# Side-chain substitutions in a minibinder against a bacterial four-helix bundle protein

The target is a bacterial four-helix bundle protein.

Target sequence: MAFAFEKLLVYQKSVDFVDAVCTATEQFLRGYGFLVDQLNRAALSISSNIAEGNGRFTKAERKHFFGIARGSVQECVPQLELAKRRGLIDEPKHVKLKSQLEDISRMLSGLINGLENREI

Starting binder sequence: MRFFRFTSWEDIKAYIYYAIARRLQRSALRRGRIISREFARRLTDGNPEFFEAFMEGVDEVIEENR

The predicted pose of the binder on its target:
Amino acid sequence: MAFAFEKLLVYQKSVDFVDAVCTATEQFLRGYGFLVDQLNRAALSISSNIAEGNGRFTKAERKHFFGIARGSVQECVPQLELAKRRGLIDEPKHVKLKSQLEDISRMLSGLINGLENREI
Amino acid sequence: MRFFRFTSWEDIKAYIYYAIARRLQRSALRRGRIISREFARRLTDGNPEFFEAFMEGVDEVIEENR
């Protein structure tokens, strides 16, 4: 059985991002476990909060969880920059991951704006 | 259209972790990898309910592809 959130494009894109992040962090040099954990958990938080928000009944609850997801997108940005500056990911990989975050951020903002324009 | 409500929000949260784990393990299998229990424990920040749901998703994908 598939839940409605599983069909949501932004959810699917966010899990693709989680997969890309976890694949990249598998290659991080020893001594960077704190950054691995922070990145992986922040990425996962995007997906889990999108899914939870999609299942809520009220506009306020939905906006709350979509807002948390968007905050987790923002949290990933400086962590990816640090990973690049420390040579843990190269520039092409950083560009790709950041582009995925930008796409997710735009879709989340669209969902939040849509809720602001509707009565529930 | 399927109902997105379950029996409780705790059940839905657990299912979310299970669903994410399935997608991640399918991708990992294409790379010849199996997600470890230690990775799952760290990813779920030591939360036992989310960890067990995540591992159920991992184990189910592995079994489906034997």
């Amino acid at each position: 059985m598939a839940f409605a959130f599983e069909k949501l494009l932004v959810y699917q894109k966010s899990v693709d991002f989680v997969d890309a992040v976890c694949t990249a962090t598998e290659q991080f040099l020893r001594g960077y476990g704190f950054l691995v954990d922070q990145l992986n958990r922040a990425a996962l938080s995007i997906s889990s909060n999108i899914a939870e928000g999609n299942g809520r009944f009220t506009k306020a609850e939905r906006k709350h969880f979509f807002g948390i997801a968007r905050g987790s997108v923002q949290e990933c940005v400086p962590q990816l920059e640090l990973a690049k500056r420390r040579g843990l990911i190269d520039e092409p990989k950083h560009v790709k991951l950041k582009s995925q975050l930008e796409d997710i951020s735009r879709m989340l903002s669209g969902l939040i704006n849509g809720l602001e324009n509707r009565e529930i | 259209m399927r109902f997105f409500r379950f029996t409780s929000w705790e059940d839905i949260k657990a299912y979310i972790y299970y669903a994410i784990a399935r997608r991640l393990q399918r991708s990992a299998l294409r790379r010849g990898r199996i997600i470890s229990r230690e990775f799952a424990r760290r990813l779920t920040d030591g939360n036992p309910e989310f960890f067990e749901a995540f591992m159920e998703g991992v184990d189910e994908v592995i079994e489906e592809n034997r």

All structures and effects described here are computed, and none is measured by experiment.

## 1. Arg2Lys

The binder's Arg2 lies in a loop and has no stable contact with the target. In the prediction, Arg2Lys appears to leave binding about the same, so the starting design is retained. Lysine makes no lasting contact either, which probably explains the indifference.

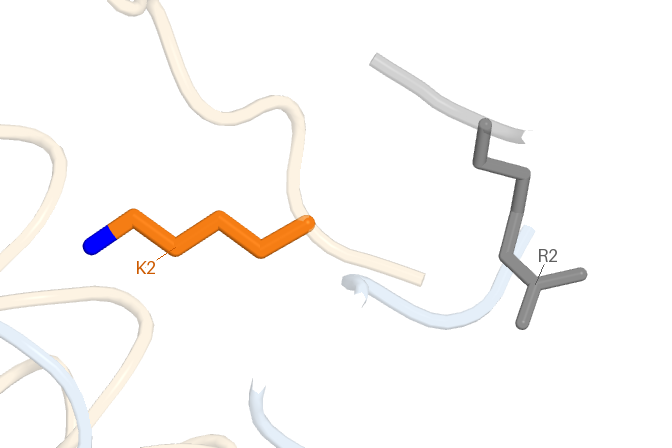
Arg2Lys, with the old side chain in gray and the new in orange; target residues, otherwise blue, are too distant to be drawn. Throughout, dashed lines are the polar contacts of just the one model drawn; the text goes by what most predictions agree on, which may be fewer bonds.

## 2. Phe6Leu, Lys13Arg, Arg42Ser

In binder helix 1, Phe6 touches target Met1 and Phe3, and Lys13 touches target Glu52. In helix 2, Arg42 forms a salt bridge with target Asp37 and a backbone hydrogen bond with target Arg41. The mutant's affinity is estimated to be lower than that of the starting design, and it is discarded.

Arg13 pairs with Glu52 but approaches the target's like-charged Arg56, Leu6 loses Met1, and Ser42 only hydrogen-bonds to Asp37. Any of these changes could contribute.

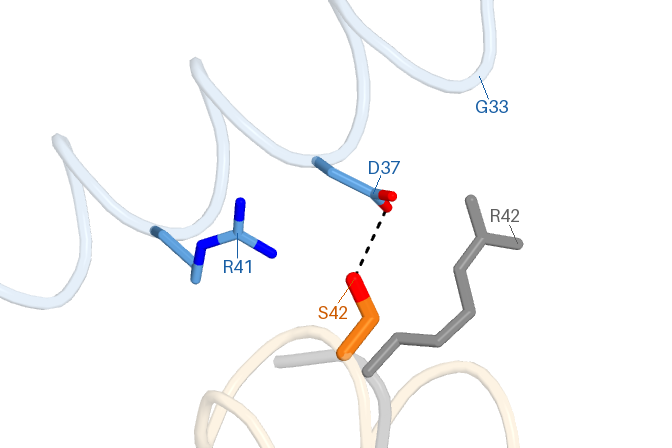
Arg42Ser beside target Gly33, Asp37 and Arg41.

## 3. Arg5Ala, Arg33Glu, Leu43Arg

Binder Arg5 has no stable partner, loop residue Arg33 pairs with target Glu26, and Leu43 in helix 2 rests against target Asn40 and Leu44. The combination is predicted to be strongly affinity-reducing and is dropped.

No reliable complex emerges. Repulsion from Glu26 and a charge placed against nonpolar Leu44 are both plausible causes.

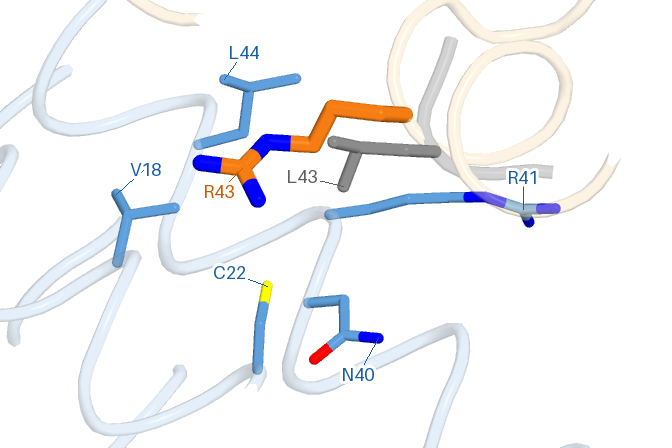
Leu43Arg with target Cys22, Asn40 and Leu44.

## 4. Ser27Leu

Ser27, in binder helix 1, hydrogen-bonds to target Asp19. Ser27Leu appears to improve modelled binding, and this mutant becomes the best design so far.

Leucine now lies against Asp19. Binder Ala19 also gains contact with target Glu6, while binder Ile20 reaches target Ser48 and forms a backbone hydrogen bond with target Tyr11. The larger side chain may help seat the whole helix.

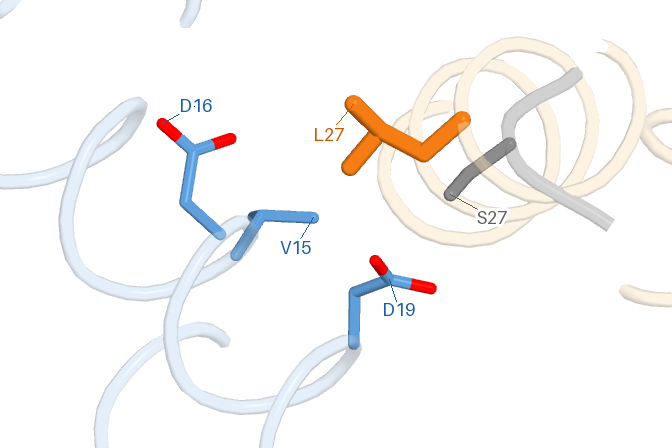
Ser27Leu beside target Val15, Asp16 and Asp19.

## 5. Arg33Ala, Leu43Tyr

Binder Arg33 pairs with target Glu26, and Leu43 touches target Asn40 and Leu44. Estimated affinity falls far below that of the best design so far, and neither substitution is kept.

The binder cannot be placed with confidence. Alanine cannot form the salt bridge and tyrosine may be too bulky, but their effects are inseparable here.

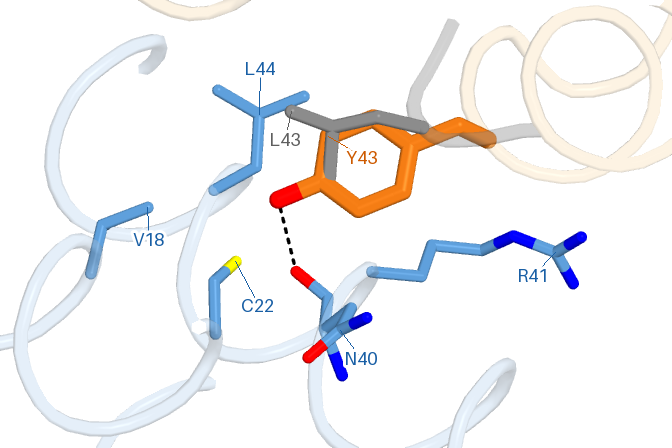
Leu43Tyr among target Val18, Cys22, Asn40 and Leu44.

## 6. Leu27Ile, Arg31Met

Both helix 1 residues meet target Asp19, Leu27 through packing and Arg31 through a salt bridge; Arg31 also hydrogen-bonds to target Thr23. The pair appears to impair predicted binding severely and is rejected.

The bound arrangement is uncertain. Methionine lacks arginine's charge and hydrogen-bond donors, and the branching of isoleucine may also fit poorly.

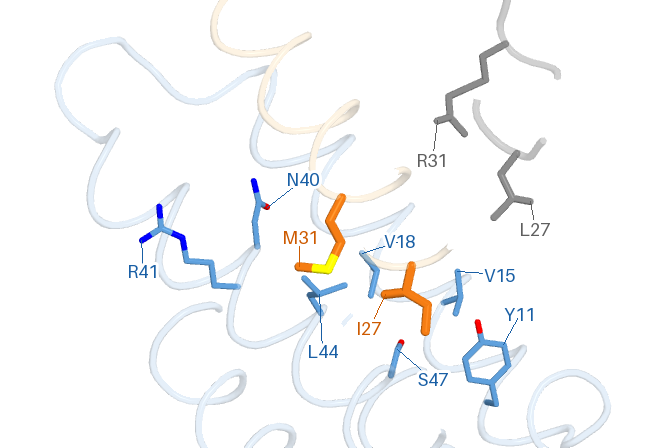
Leu27Ile and Arg31Met, shown with target residues including Tyr11, Val15 and Val18.

## 7. Ile16Leu, Arg31Lys

Ile16 in binder helix 1 sits among target Phe5, Ser48, Ala51 and Glu52, while Arg31 engages target Asp19 and Thr23. This mutant is classed as strongly affinity-reducing in the prediction and is set aside.

Although both substitutions are conservative, no dependable complex results. Shape or reach may therefore matter at one or both sites.

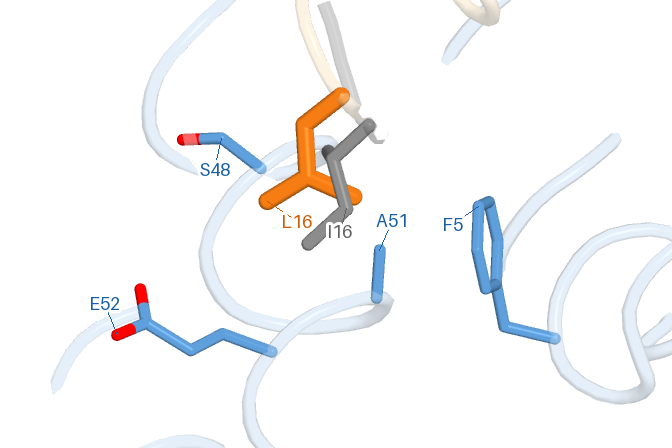
Ile16Leu among target Phe5, Ser48, Ala51 and Glu52.

## 8. Phe6Leu, Arg31Lys, Arg42Asp

Binder Phe6 touches target Phe3, and Arg31 and Arg42 pair with target Asp19 and Asp37, respectively. The mutant's estimated affinity is much lower than that of the best design so far, which stands.

Its placement is unresolved. Aspartate would plausibly repel Asp37, and Arg31Lys, shared with the previous mutant, is also suspect.

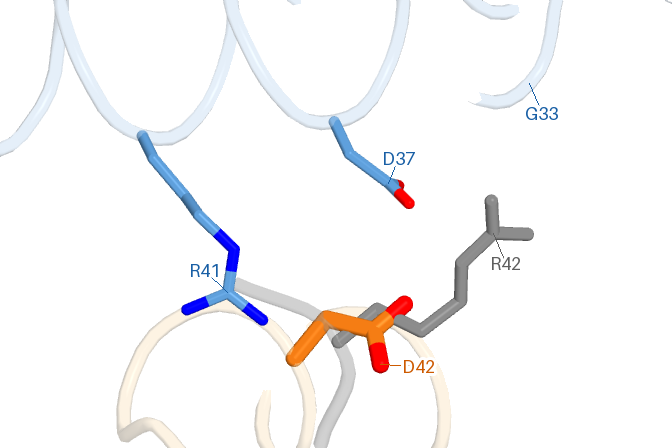
Arg42Asp near target Gly33, Asp37 and Arg41.

## 9. Leu43Met

Binder Leu43, which contacts target Asn40 and Leu44, is now changed alone. Leu43Met appears to weaken computed binding, so leucine stays.

Methionine keeps both partners, although binder Ile20 loses contact with target Val15. The contacts explain little, but a flexible, unbranched chain may fill this site less snugly.

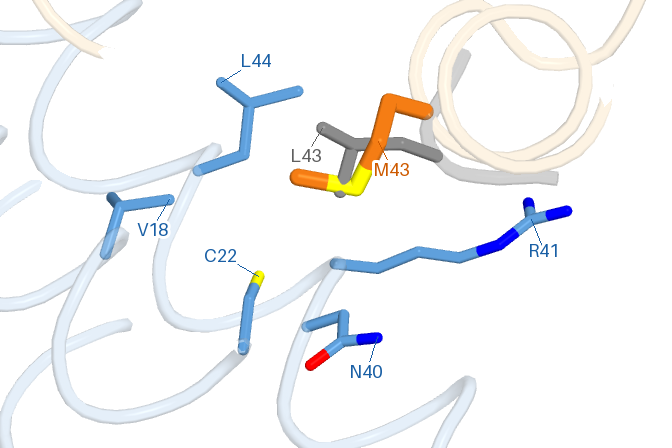
Leu43Met beside target Cys22, Asn40 and Leu44.

## 10. Leu24Phe, Leu43Tyr

Leu24 in binder helix 1 covers target Val15, Val18 and Asp19, and Leu43 meets target Asn40 and Leu44. The prediction marks the pair as sharply affinity-reducing, and it is not adopted.

No credible bound structure is obtained. The aromatic rings may crowd the interface, although Leu43Tyr again comes with a second substitution and cannot be blamed alone.

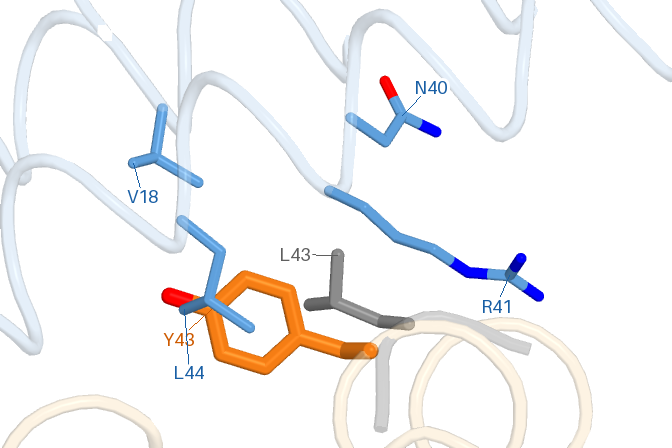
Leu43Tyr with target Val18, Asn40, Arg41 and Leu44.

## 11. Trp9Gln

Trp9, early in binder helix 1, leans on target Glu52 and Arg56. The affinity of the Trp9Gln mutant is estimated to be close to that of the best design so far, which is retained.

Glutamine only grazes the same residues, suggesting that the large ring contributes little.

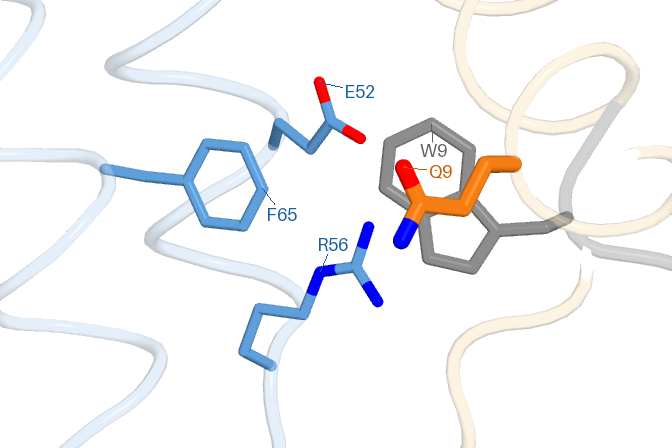
Trp9Gln near target Glu52, Arg56 and Phe65.

## 12. Ile16Val, Arg23Val, Ala28Ser

Along binder helix 1, Ile16 contacts target Phe5, Ser48, Ala51 and Glu52, and Ala28 brushes target Asp19. Arg23 touches target Gln12 and Val15, hydrogen-bonds to the Gln12 backbone and pairs with target Asp16. Together the substitutions appear to impair modelled binding greatly and are discarded.

The binder shifts: Val16 retains only Phe5, Val23 scarcely reaches Val15, and Ser28 has no stable partner. Binder Ala19 and Ile20 also lose interactions. The two shortened side chains probably anchor the helix less well.

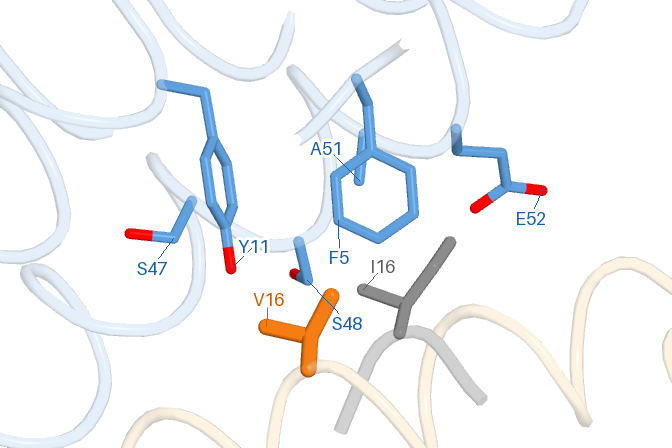
Ile16Val among target Phe5, Ser48, Ala51 and Glu52.

## 13. Arg31Leu

Binder Arg31 supplies a salt bridge to target Asp19 and a hydrogen bond to target Thr23. Arg31Leu is predicted to be strongly affinity-reducing, and arginine is kept.

This substitution alone leaves the complex poorly defined. Together with the methionine and lysine mutants, it suggests a need for arginine's combination of charge, length and hydrogen bonding.

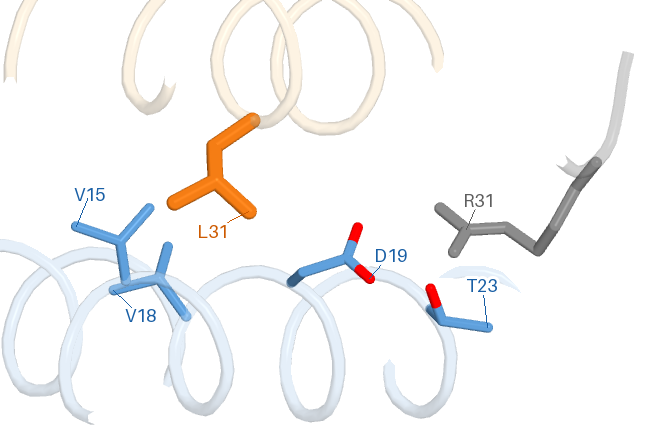
Arg31Leu with target Asp19 and Thr23.

## 14. Ala19Leu

Ala19 in binder helix 1 lies against target Phe5 and Glu6. With Ala19Leu, estimated affinity is far below that of the best design so far, so alanine remains.

Leucine touches the same residues, but binder Tyr15, one turn away, loses its packing against both and its hydrogen bond to Glu6. The added bulk seems to displace this neighbour.

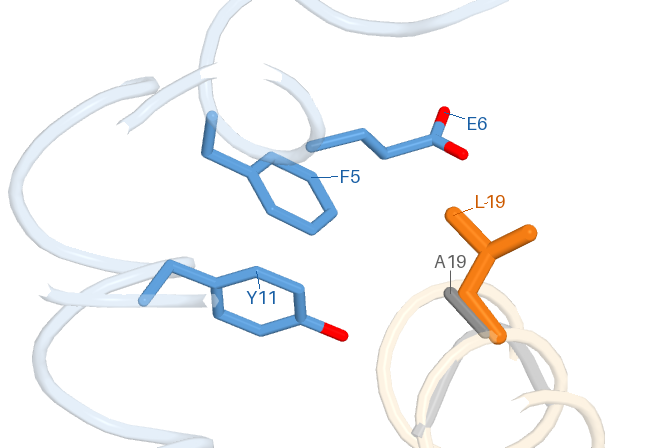
Ala19Leu beside target Phe5, Glu6 and Tyr11.

## 15. Phe39Leu, Thr44Val

In binder helix 2, Phe39 touches target Cys22, while Thr44 has no consistent partner. The pair appears to improve predicted binding and joins Ser27Leu in the best design so far.

Leu39 and Val44 only skim target Asn40 and Leu44, respectively. Binder Tyr17 loses its packing against target Leu44, and Arg42 its backbone hydrogen bond to target Arg41. These contacts do not explain the gain, and neither substitution can be credited alone.

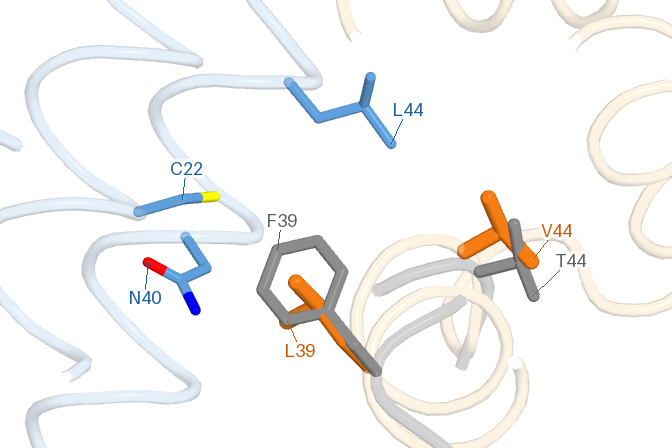
Phe39Leu and Thr44Val near target Cys22, Asn40 and Leu44.

## 16. Trp9Glu, Ile12Arg, Tyr17Met

In binder helix 1, Trp9 rests on target Gly55 and Arg56, Ile12 has no stable contact, and Tyr17 lightly touches target Leu44 and Ser48. The combination is computed to be affinity-enhancing, and all three substitutions are carried forward.

Glu9 forms a salt bridge with Arg56, Arg12 forms one with target Glu52, and Met17 settles against Leu44. Charge pairing and closer packing together probably outweigh the proximity of Arg12 to the positive Arg56.

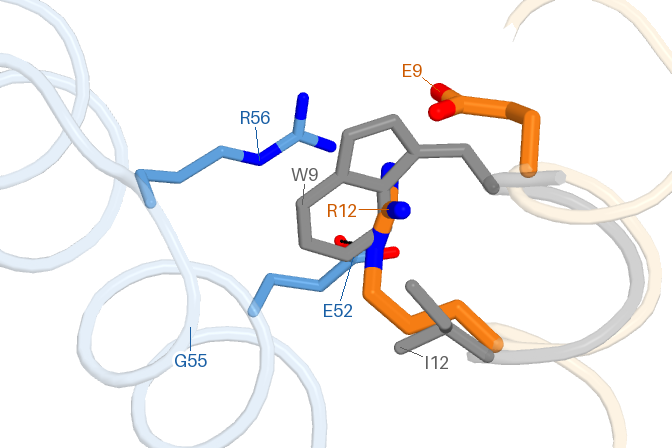
Trp9Glu and Ile12Arg with target Glu52, Gly55 and Arg56.

## 17. Glu9Ala, Ile20Val, Leu43Val

Binder Glu9 pairs with target Arg56, Ile20 contacts target Tyr11, Val15, Leu44, Ser47 and Ser48, and Leu43 contacts target Cys22, Asn40 and Leu44. The mutant's affinity is estimated to be far lower than that of the best design so far, and it is rejected.

Ala9 loses the salt bridge, Val20 keeps only Tyr11 and Val15, and Val43 only Leu44. The valines likely leave their sites underfilled, although each substitution's share is unknown.

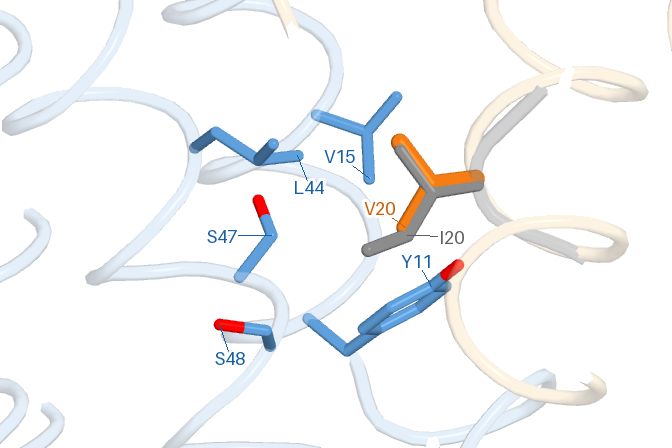
Ile20Val among target Tyr11, Val15, Leu44, Ser47 and Ser48.

## 18. Leu24Asp, Leu43Met

Binder Leu24 lies over target Val15, Val18 and Asp19, and Leu43 over target Cys22, Asn40 and Leu44. The substitutions appear to weaken modelled binding drastically, and both leucines stay.

No trustworthy placement is found. Leu43Met is already unfavorable alone in mutant 9, and aspartate probably adds a penalty by facing two valines and a like charge.

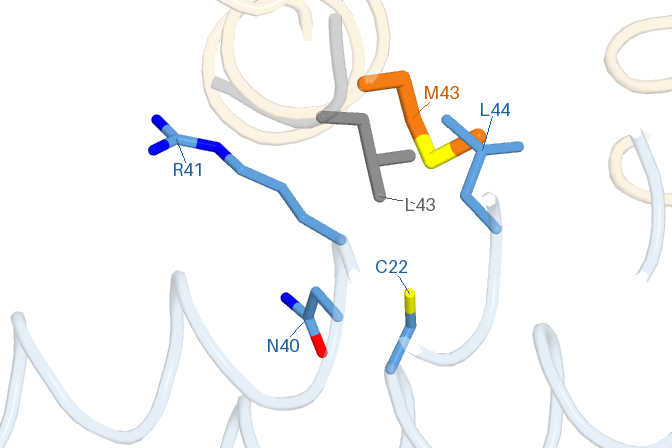
Leu43Met with target Cys22, Asn40, Arg41 and Leu44.

## 19. Ala19Leu, Leu39Arg

Binder Ala19 touches target Phe5 and Glu6, and Leu39 now rests on target Cys22. The pair is predicted to be strongly affinity-reducing and is not kept.

Arg39 retains Cys22 and adds a salt bridge with target Glu26. Leu19 keeps its partners, but binder Tyr15 again loses them. Ala19Leu could account for the decline, as in mutant 14, leaving the value of Arg39 unresolved.

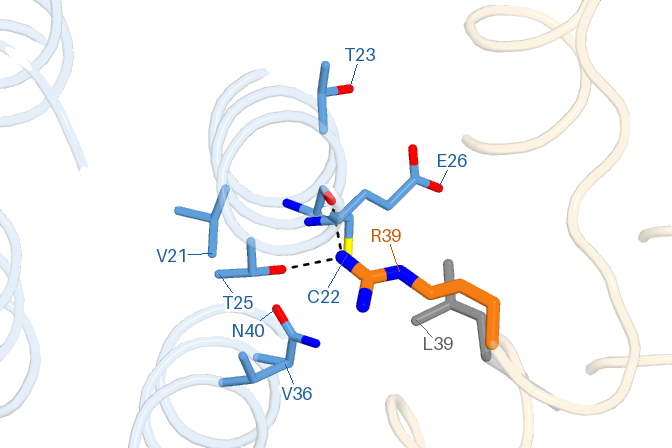
Leu39Arg near target Cys22, Glu26 and Asn40.

## The final design and the target's preferences

The best design overall is mutant 16, which carries Trp9Glu, Ile12Arg, Tyr17Met, Ser27Leu, Phe39Leu and Thr44Val. It is predicted to bind far better than the starting design, and its interface is modelled with confidence.

Final binder sequence: MRFFRFTSEEDRKAYIMYAIARRLQRLALRRGRIISRELARRLVDGNPEFFEAFMEGVDEVIEENR

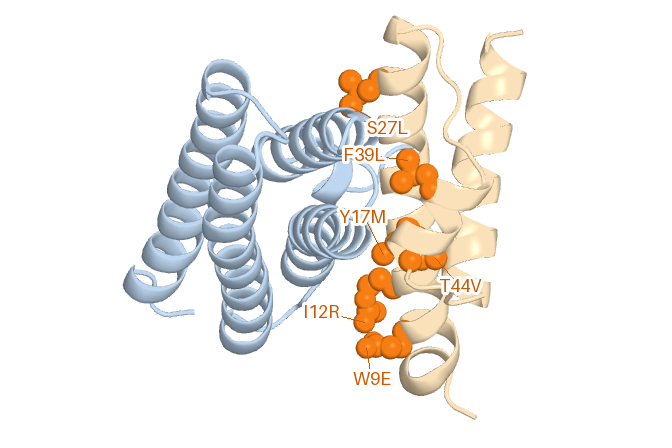
The final complex, with the target in pale blue, the binder in pale orange and side chains that differ from the start as orange spheres.

The predictions favor a closely fitted aliphatic core of binder Ile16, Ile20, Leu24 and Leu43, set against the target surface around Phe5, Tyr11, Val15, Val18 and Leu44. Of these binder positions, only 43 is tested alone. Single substitutions also favor leucine over serine at position 27, and a small residue at 19, apparently to leave room for binder Tyr15.

Around this core, the predictions favor complementary charges. Binder Arg31, facing target Asp19 and Thr23, has the clearest support. Evidence from combined substitutions suggests keeping binder Arg23, Arg33 and Arg42 opposite target Asp16, Glu26 and Asp37. Binder Glu9 and Arg12, opposite target Arg56 and Glu52, are favored as a group with Met17, and binder Leu39 and Val44 as a pair.

The changes to avoid, by the same predictions, are replacing Arg31, adding bulk at binder position 19, and shortening the core side chains or exchanging them for aromatic or charged ones.